# Fitting a minibinder to an FMN-binding negative transcriptional regulator

How does a small protein cover a surface where greasy side chains lie among charged ones? Burying hydrocarbon is generally favorable, but stripping water from a polar group costs energy unless a new partner is supplied. A site on the FMN-binding negative transcriptional regulator from Pseudomonadota poses this problem to a 77-residue minibinder.

Target sequence: MYIPKHFQDNDQQSLFNTIQQIQTANLVTQHPSGLIATYLPLYLEQAEGAQGTLYGHIAKANTQWQQPLTTTEALAIFTGPDGYITPSWYPTKKIHHKEVPTWNYIAVHTYGTIEFIEEPNTLLDIVTKLTNANEENRQQPWQVSDAPQEYIQAMLKAIIGVKITINKIEGKRKLSQNKTPENQQGVIQGLTNSEKATDKQLAALMQNKP

Starting binder: MMSASDRERWEELKRQVASLANKIIDILRRSGGKLRAVLSKNTLQAIIDSLDVFTIEDLERLVKRMKILLKRLEDLQ

Backbone model:
């Protein structure tokens, strides 16, 4: 990913938090037939490996695991909120008319070694972790352990686990950091007043860590 | 080795599992995250996509449990 210095996120905990906040990724693998991608939730285990480990599952019928890999390197693309930034939000627009339209966004790319997992106990752990990570709205939550064992065992036959040992993380936070404080405030105000939820998310990101 | 009547039952059970799973997915989607189930929408979709991996016995277990889950979700709406 191309990351100008102003927009680079080099803090590992910040990168981990961003991955956990986005939760879903496009997982790209390389095969003799070409690239295959799957959009899926990925759970980050921060304590496993030097740069963390990602876990998920795919359908057993998915060709991504059925075909041999040309390399075990996999790319997971976590795409955060994005929004159009109009020059009319910049106070300096009235002075020199040099500002141009752009987009603000956040993104994280992880490069890691992928393994596909068939072992039932490991699959159960993955499903449990993904289920628990999505309990932020806890109106009458159920957990995997509340289901009959025979139902769980049947369910696990339909999935393949995905484990990605992360070797490299690249983060980009393009949030107008290269602009003056006055222009940054103009952008925050414009995004906050927008009807788009993703624009409001960008405003909150700019306000919390300018 | 599957008889003709076993294959017909197997196909019927696959249809039932798919129907039940789709109904559960629809309820979970409409809840906007307010309702939780043992199976995520992604897991339920993986089951639908991979029905051929199941035996008759597996499918009977899935139908039984999915009916219970669906009833509970409908009562919570």
């Amino acid at each position: 990913m191309y990351i100008p210095k102003h927009f680079q996120d080099n803090d590992q905990q910040s990168l981990f938090n961003t991955i956990q906040q986005i939760q879903t990724a496009n997982l790209v693998t390389q095969h003799p037939s070409g690239l295959i991608a799957t959009y899926l939730p990925l759970y980050l285990e921060q304590a496993e490996g030097a740069q963390g480990t990602l876990y998920g599952h795919i359908a057993k019928a998915n060709t991504q695991w059925q075909q041999p890999l040309t390399t075990t390197e996999a790319l997971a693309i976590f795409t955060g909120p994005d929004g159009y930034i109009t020059p009319s939000w910049y106070p300096t627009k009235k002075i020199h008319h040099k500002e141009v339209p752009t987009w603000n966004y956040i993104a994280v790319h992880t490069y890691g070694t992928i393994e596909f997992i068939e072992e039932p106990n490991t699959l159960l752990d993955i499903v449990t972790k993904l289920t628990n990570a999505n309990e932020e709205n806890r109106q009458q939550p159920w957990q995997v352990s509340d289901a009959p064992q025979e139902y769980i065992q049947a369910m696990l036959k339909a999935i393949i686990g995905v484990k990605i040992t992360i070797n490299k993380i690249e983060g980009k936070r393009k949030l107008s950091q290269n602009k003056t404080p006055e222009n940054q405030q103009g952008v925050i105000q414009g995004l906050t007043n927008s009807e788009k939820a993703t624009d409001k998310q960008l405003a909150a990101l700019m306000q919390n860590k300018p | 080795m599957m008889s003709a009547s076993d294959r017909e039952r197997w196909e019927e059970l696959k249809r039932q599992v798919a129907s039940l799973a789709n109904k559960i997915i629809d309820i979970l989607r409409r809840s906007g995250g307010k309702l939780r189930a043992v199976l995520s929408k992604n897991t339920l979709q993986a089951i639908i996509d991979s029905l051929d991996v199941f035996t008759i016995e597996d499918l009977e277990r899935l139908v039984k449990r999915m009916k219970i889950l669906l009833k509970r979700l409908e009562d919570l709406q």

All structures and outcomes here are computed predictions, and none has been checked by experiment. Each candidate is made from, and compared with, the best design so far, called the parent sequence.

## Helix 3 and the surface around target Y151

The first candidate carries L69E in binder helix 3, where leucine rests against target W142. The L69E variant is predicted to gain affinity for the target, and it becomes the parent sequence. The glutamate only grazes target Y151, and the binder shifts its pose. The gain may come from that repositioning, since the new side chain's own contacts explain little.

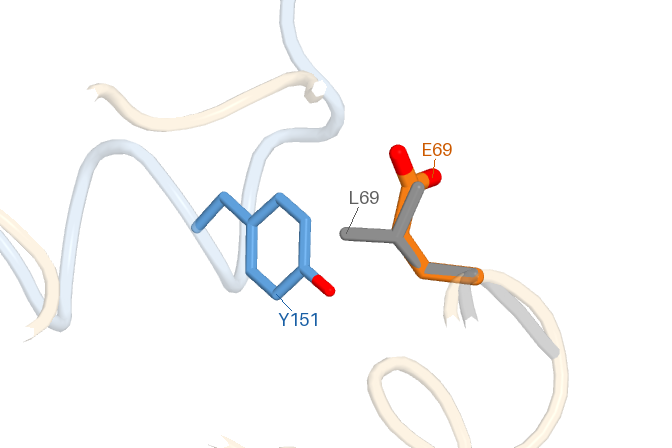
L69E near target Y151, with the old binder laid onto the new pose, the old side chain gray, the new one orange and target residues blue. Here and below, any dashes link polar atoms that lie close in one sampled model; the text follows the consensus of the predictions, so the two can differ.

One helical turn away, R65Y replaces an arginine that lies along target P148, E150 and Y151 and forms a salt bridge with E150. Here's the takeaway for R65Y: predicted binding improves greatly, and the change is kept. Tyrosine meets the same residues and hydrogen-bonds to E150. Its rigid ring probably covers this patch better while still offering the carboxylate a partner.

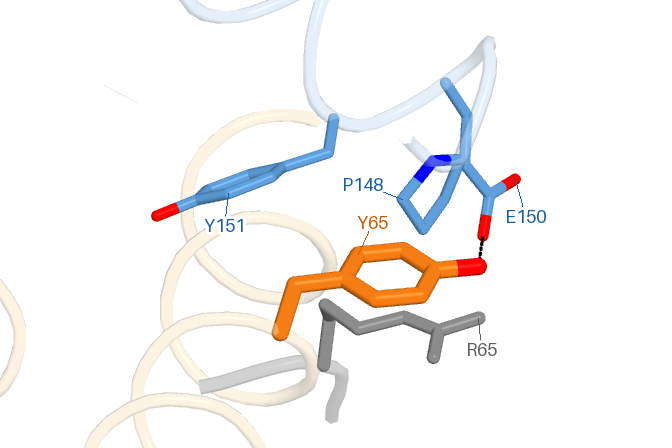
R65Y beside target P148, E150 and Y151.

Y65L exchanges that ring and its bond to target E150 for a branched hydrocarbon. Should the binder carry Y65L, its affinity is expected to fall sharply, so tyrosine stays. Leucine still touches target E150 and Y151 but loses P148 and the hydrogen bond, suggesting that hydrophobicity alone is not enough here.

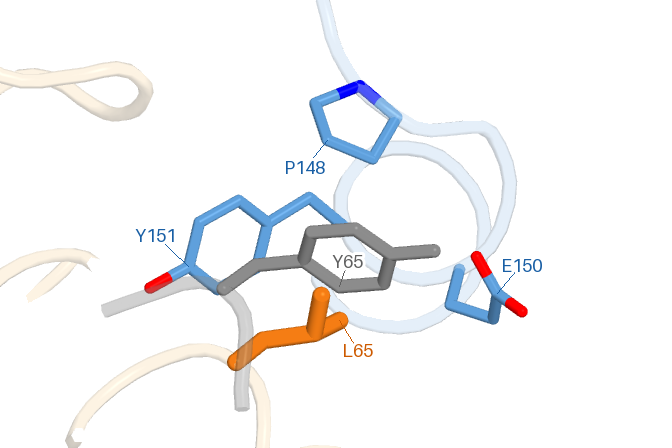
Y65L beside target P148, E150 and Y151.

## The binder's loops

F54H alters a loop phenylalanine that leans on target K157 and A158. The F54H variant is predicted to keep roughly the affinity of the parent sequence, which stays as it is. Histidine preserves both contacts and adds a hydrogen bond to the backbone of target A154. Either ring seems to serve, perhaps because the new bond only repays the cost of displacing water.

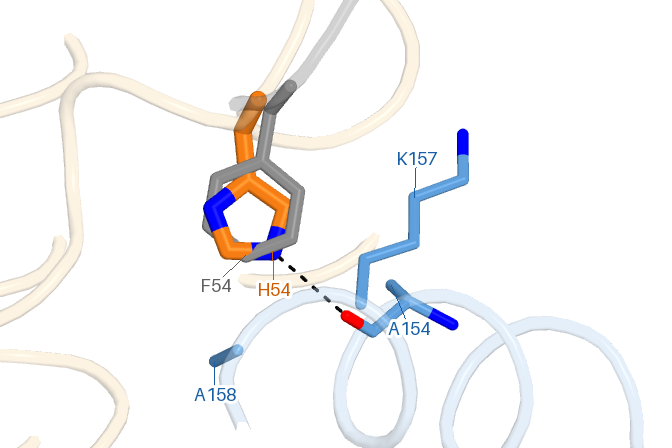
F54H with target A154, K157 and A158.

In another loop, R36K replaces an arginine that pairs with target E135. The takeaway for R36K is that modelled binding holds about steady, and arginine is retained. Lysine keeps the salt bridge and also touches target R138, bringing like charges close. Conserving the positive charge plausibly accounts for the similar result.

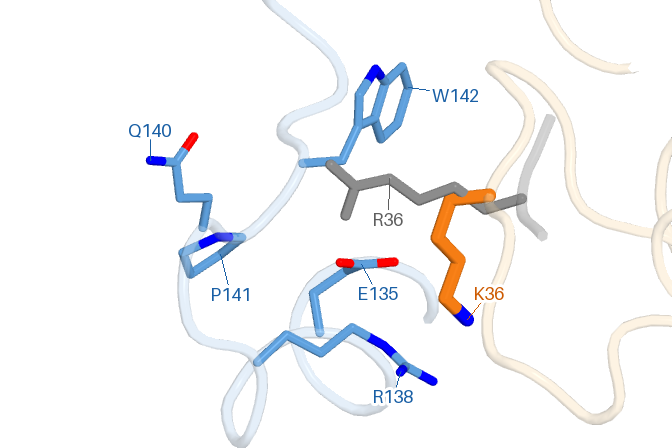
R36K near target E135, R138 and W142.

## Helix 2 and the surface around target M155

I47V shortens a helix 2 side chain that contacts target M155. Should the binder carry I47V, its predicted affinity will rise, and this candidate becomes the parent sequence. Valine touches both M155 and A158 of the target. Elsewhere, binder L39 reaches target V127, and binder E69 gains a hydrogen bond to target Y151. The smaller residue may let the surfaces settle together more comfortably.

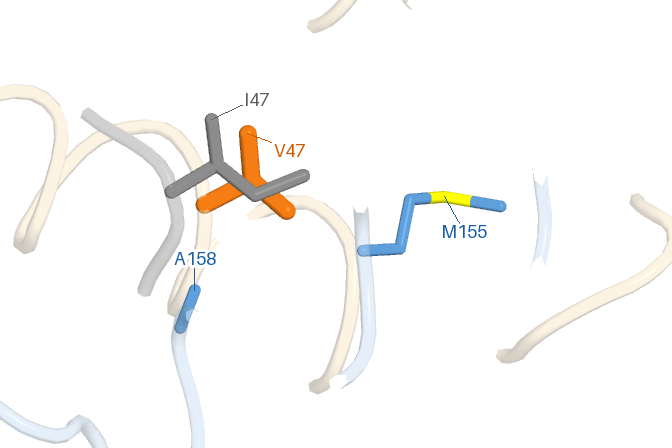
I47V against target M155 and A158.

The next candidate, T43V+D49E, has two changes in helix 2. Binder T43 hydrogen-bonds to target H57, while binder D49 only brushes target A59 and A61. The T43V+D49E variant is computed to gain affinity, and both changes are carried forward. Valine trades the hydrogen bond for a nonpolar contact with target V127, and the glutamate remains as peripheral as the aspartate. The new packing is a possible cause, but neither change is tried alone, so the credit cannot be divided.

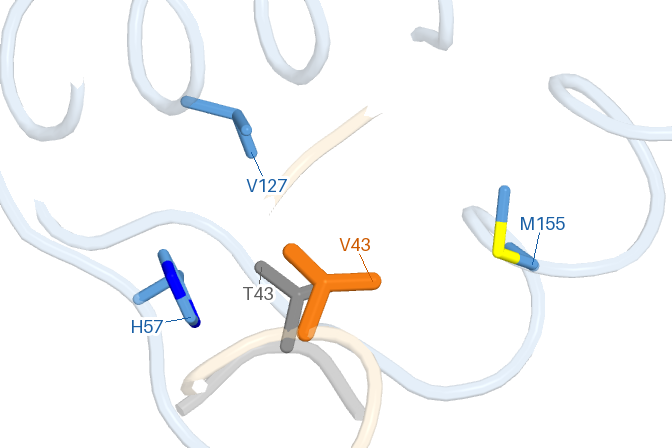
T43V among target H57, V127 and M155.

## Where the helices meet target Y151 and M155

E69F replaces the glutamate that now hydrogen-bonds to target Y151. Here's the takeaway for E69F: predicted binding deteriorates, and the change is dropped. Phenylalanine finds no lasting partner, and the backbone hydrogen bond between binder L39 and target T131 also disappears. The binder apparently gives up a polar link for a ring that it cannot use.

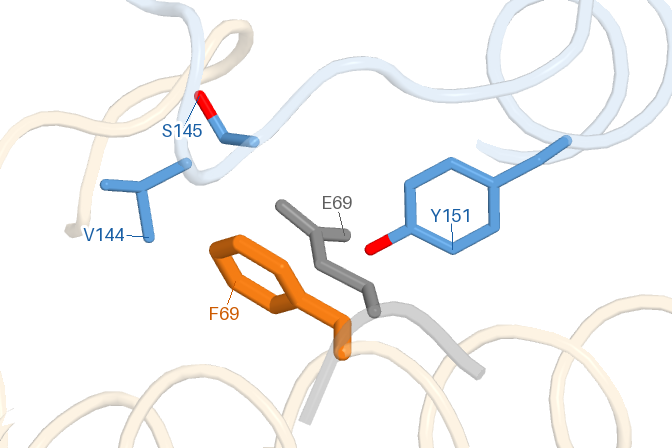
E69F near target V144, S145 and Y151.

Also in helix 3, L62F enlarges a leucine seated against target Y151 and A154. With L62F, the binder's computed affinity falls steeply, so leucine remains. The ring keeps both neighbors and adds target M155, but binder V38 loses M155 and binder L39 loses target V127. Extra bulk here probably disturbs the fit of that loop.

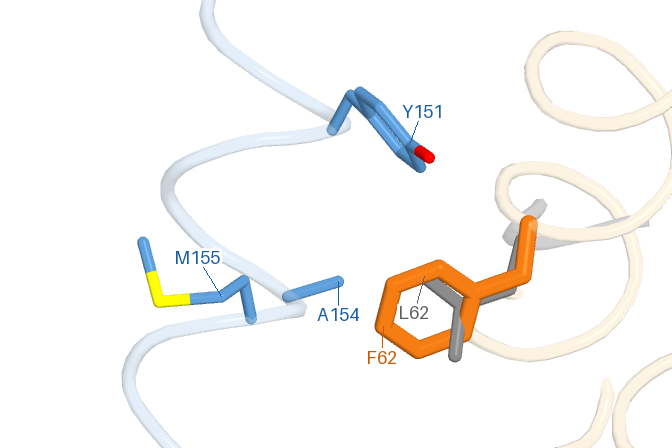
L62F against target Y151, A154 and M155.

On helix 2, V43H puts an imidazole where valine touches target V127. The V43H variant is expected to lose affinity and is set aside. Histidine contacts target H57, M155 and I159 and hydrogen-bonds to the M155 backbone, yet both it and binder L39 are now away from V127. The new interactions seem to be worth less than the packing they displace.

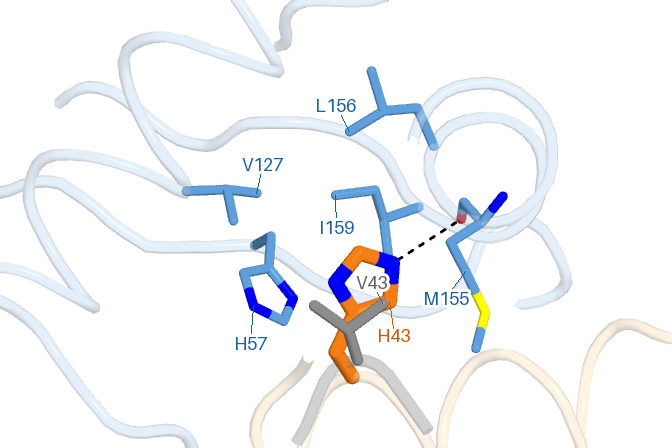
V43H among target H57, V127, M155, L156 and I159.

## The loops on either side of helix 2

F54P changes the loop phenylalanine, which in the current parent sequence rests on target A158. The takeaway for F54P is that modelled binding deteriorates severely, and phenylalanine stays. Proline makes only glancing contact with A158, and binder L39 loses its hold on target V127 and T131. Because histidine is tolerated here, the likely causes are proline's short reach and the constraint it places on the backbone.

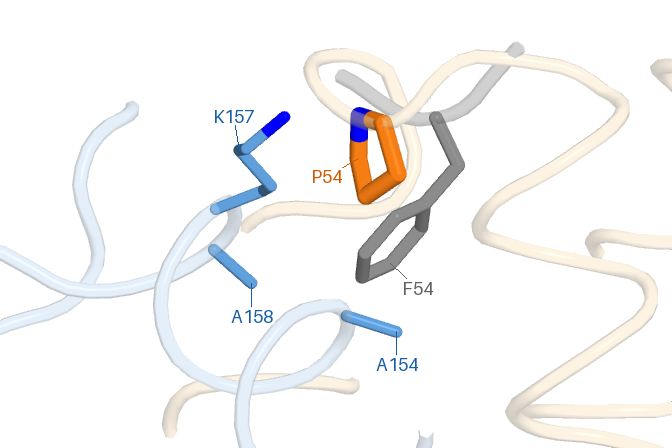
F54P with target A154, K157 and A158.

G32H adds a side chain to a loop glycine that has no persistent contact with the target. Should the binder carry G32H, its affinity is predicted to hold about steady, and the change is not adopted. Histidine finds no stable partner either, which suggests that this position lies outside the working interface.

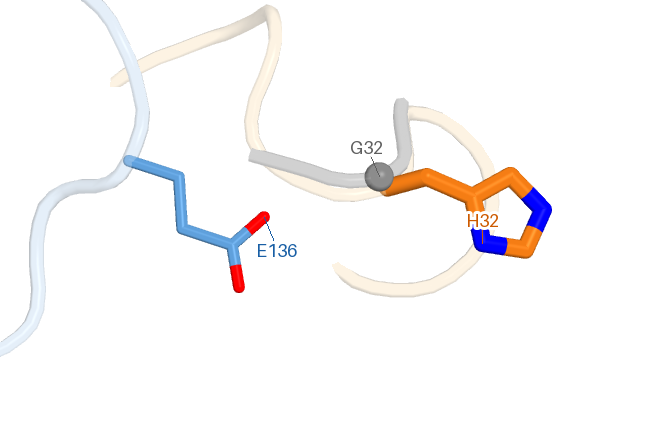
G32H with target E136.

## The target surface from W142 to A158

R36V+Y65M alters a loop and helix 3 together. Binder R36 now hydrogen-bonds to target N132, while binder Y65 covers target P148, E150 and Y151 and bonds to E150. The R36V+Y65M variant is predicted to lose affinity, so neither change is kept. Valine touches target W142, methionine retains only Y151, and both hydrogen bonds vanish. Losing tyrosine is a plausible cause, given Y65L, but this pair does not separate the two effects.

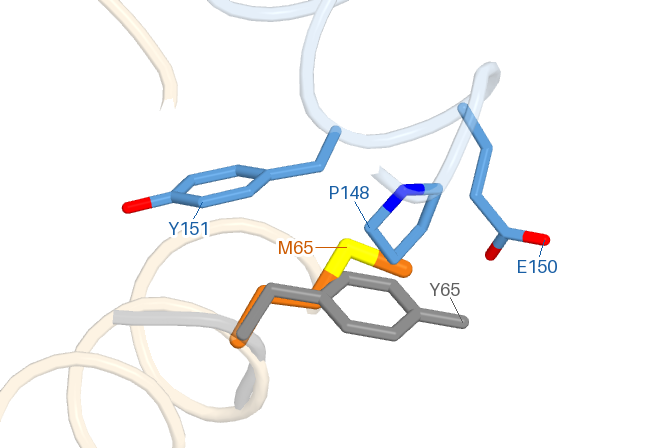
Y65M beside target P148, E150 and Y151.

E69Q turns the carboxylate bonded to target Y151 into a neutral amide of similar size. Here's the takeaway for E69Q: computed binding deteriorates, and glutamate is retained. Glutamine leaves Y151 and lies against target W142, as the original leucine does. Since glutamate also fares better than leucine and phenylalanine, its charge or its strength as a hydrogen-bond acceptor probably matters.

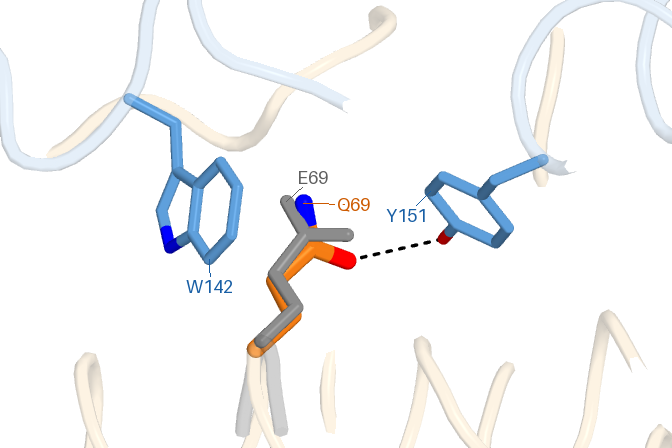
E69Q with target W142 and Y151.

V47F places an aromatic ring on helix 2, where valine meets target M155 and A158. Should the binder carry V47F, its affinity is expected to fall a long way, so valine stays. Phenylalanine touches the same residues, but binder V38 loses target M155, and binder L39 loses target V127 and T131. Valine is favored over both larger residues tried here, which points to limited room.

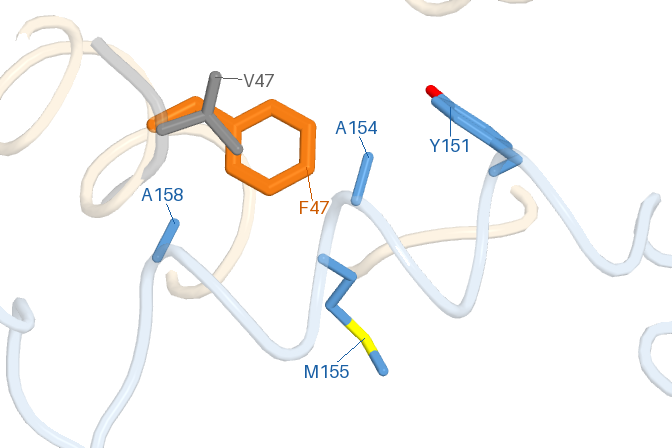
V47F among target Y151, A154, M155 and A158.

## The interface as a whole

The best design overall carries T43V+I47V+D49E+R65Y+L69E. It is predicted to bind far better than the starting binder, and its interface is modelled with confidence.

Final binder: MMSASDRERWEELKRQVASLANKIIDILRRSGGKLRAVLSKNVLQAVIESLDVFTIEDLERLVKYMKIELKRLEDLQ

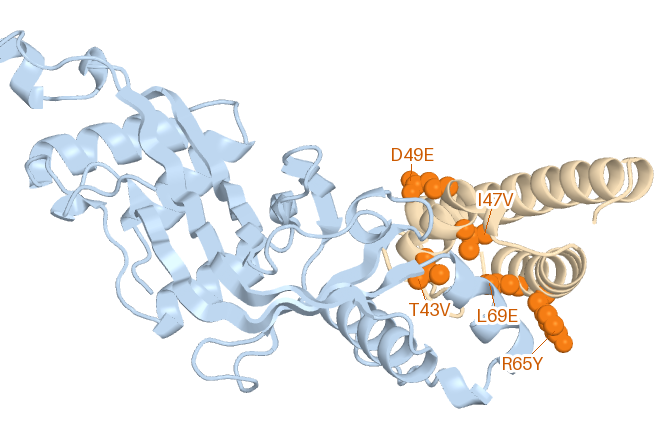
The final complex, with the target pale blue, the binder pale orange and side chains that differ from the start as orange spheres.

The predictions favor modestly sized nonpolar side chains at the center of the interface: binder V47 against target M155 and A158, and binder L62 against target Y151 and A154. At binder position 43, valine against target V127 is preferred to histidine. Binder V38 and L39 extend this surface, and although neither is varied, one or both lose contacts in every candidate predicted to bind more weakly.

Around that center, the predictions favor specific polar partners: tyrosine at binder position 65 to cover target P148 and Y151 and bond to E150, and glutamate at binder position 69 to accept a hydrogen bond from target Y151. Binder S50 bonds to the backbone of target K60 and A61, and binder D58 pairs with target K157, though their contributions are untested. Binder position 54 accepts phenylalanine or histidine, and position 36 accepts arginine or lysine.

In the binder, the predictions argue against phenylalanine at 47 or 62, proline at 54, leucine or arginine at 65, and the uncharged residues tried at 69. A side chain that gains contacts of its own can still cost predicted affinity, so each change is best judged across the whole interface.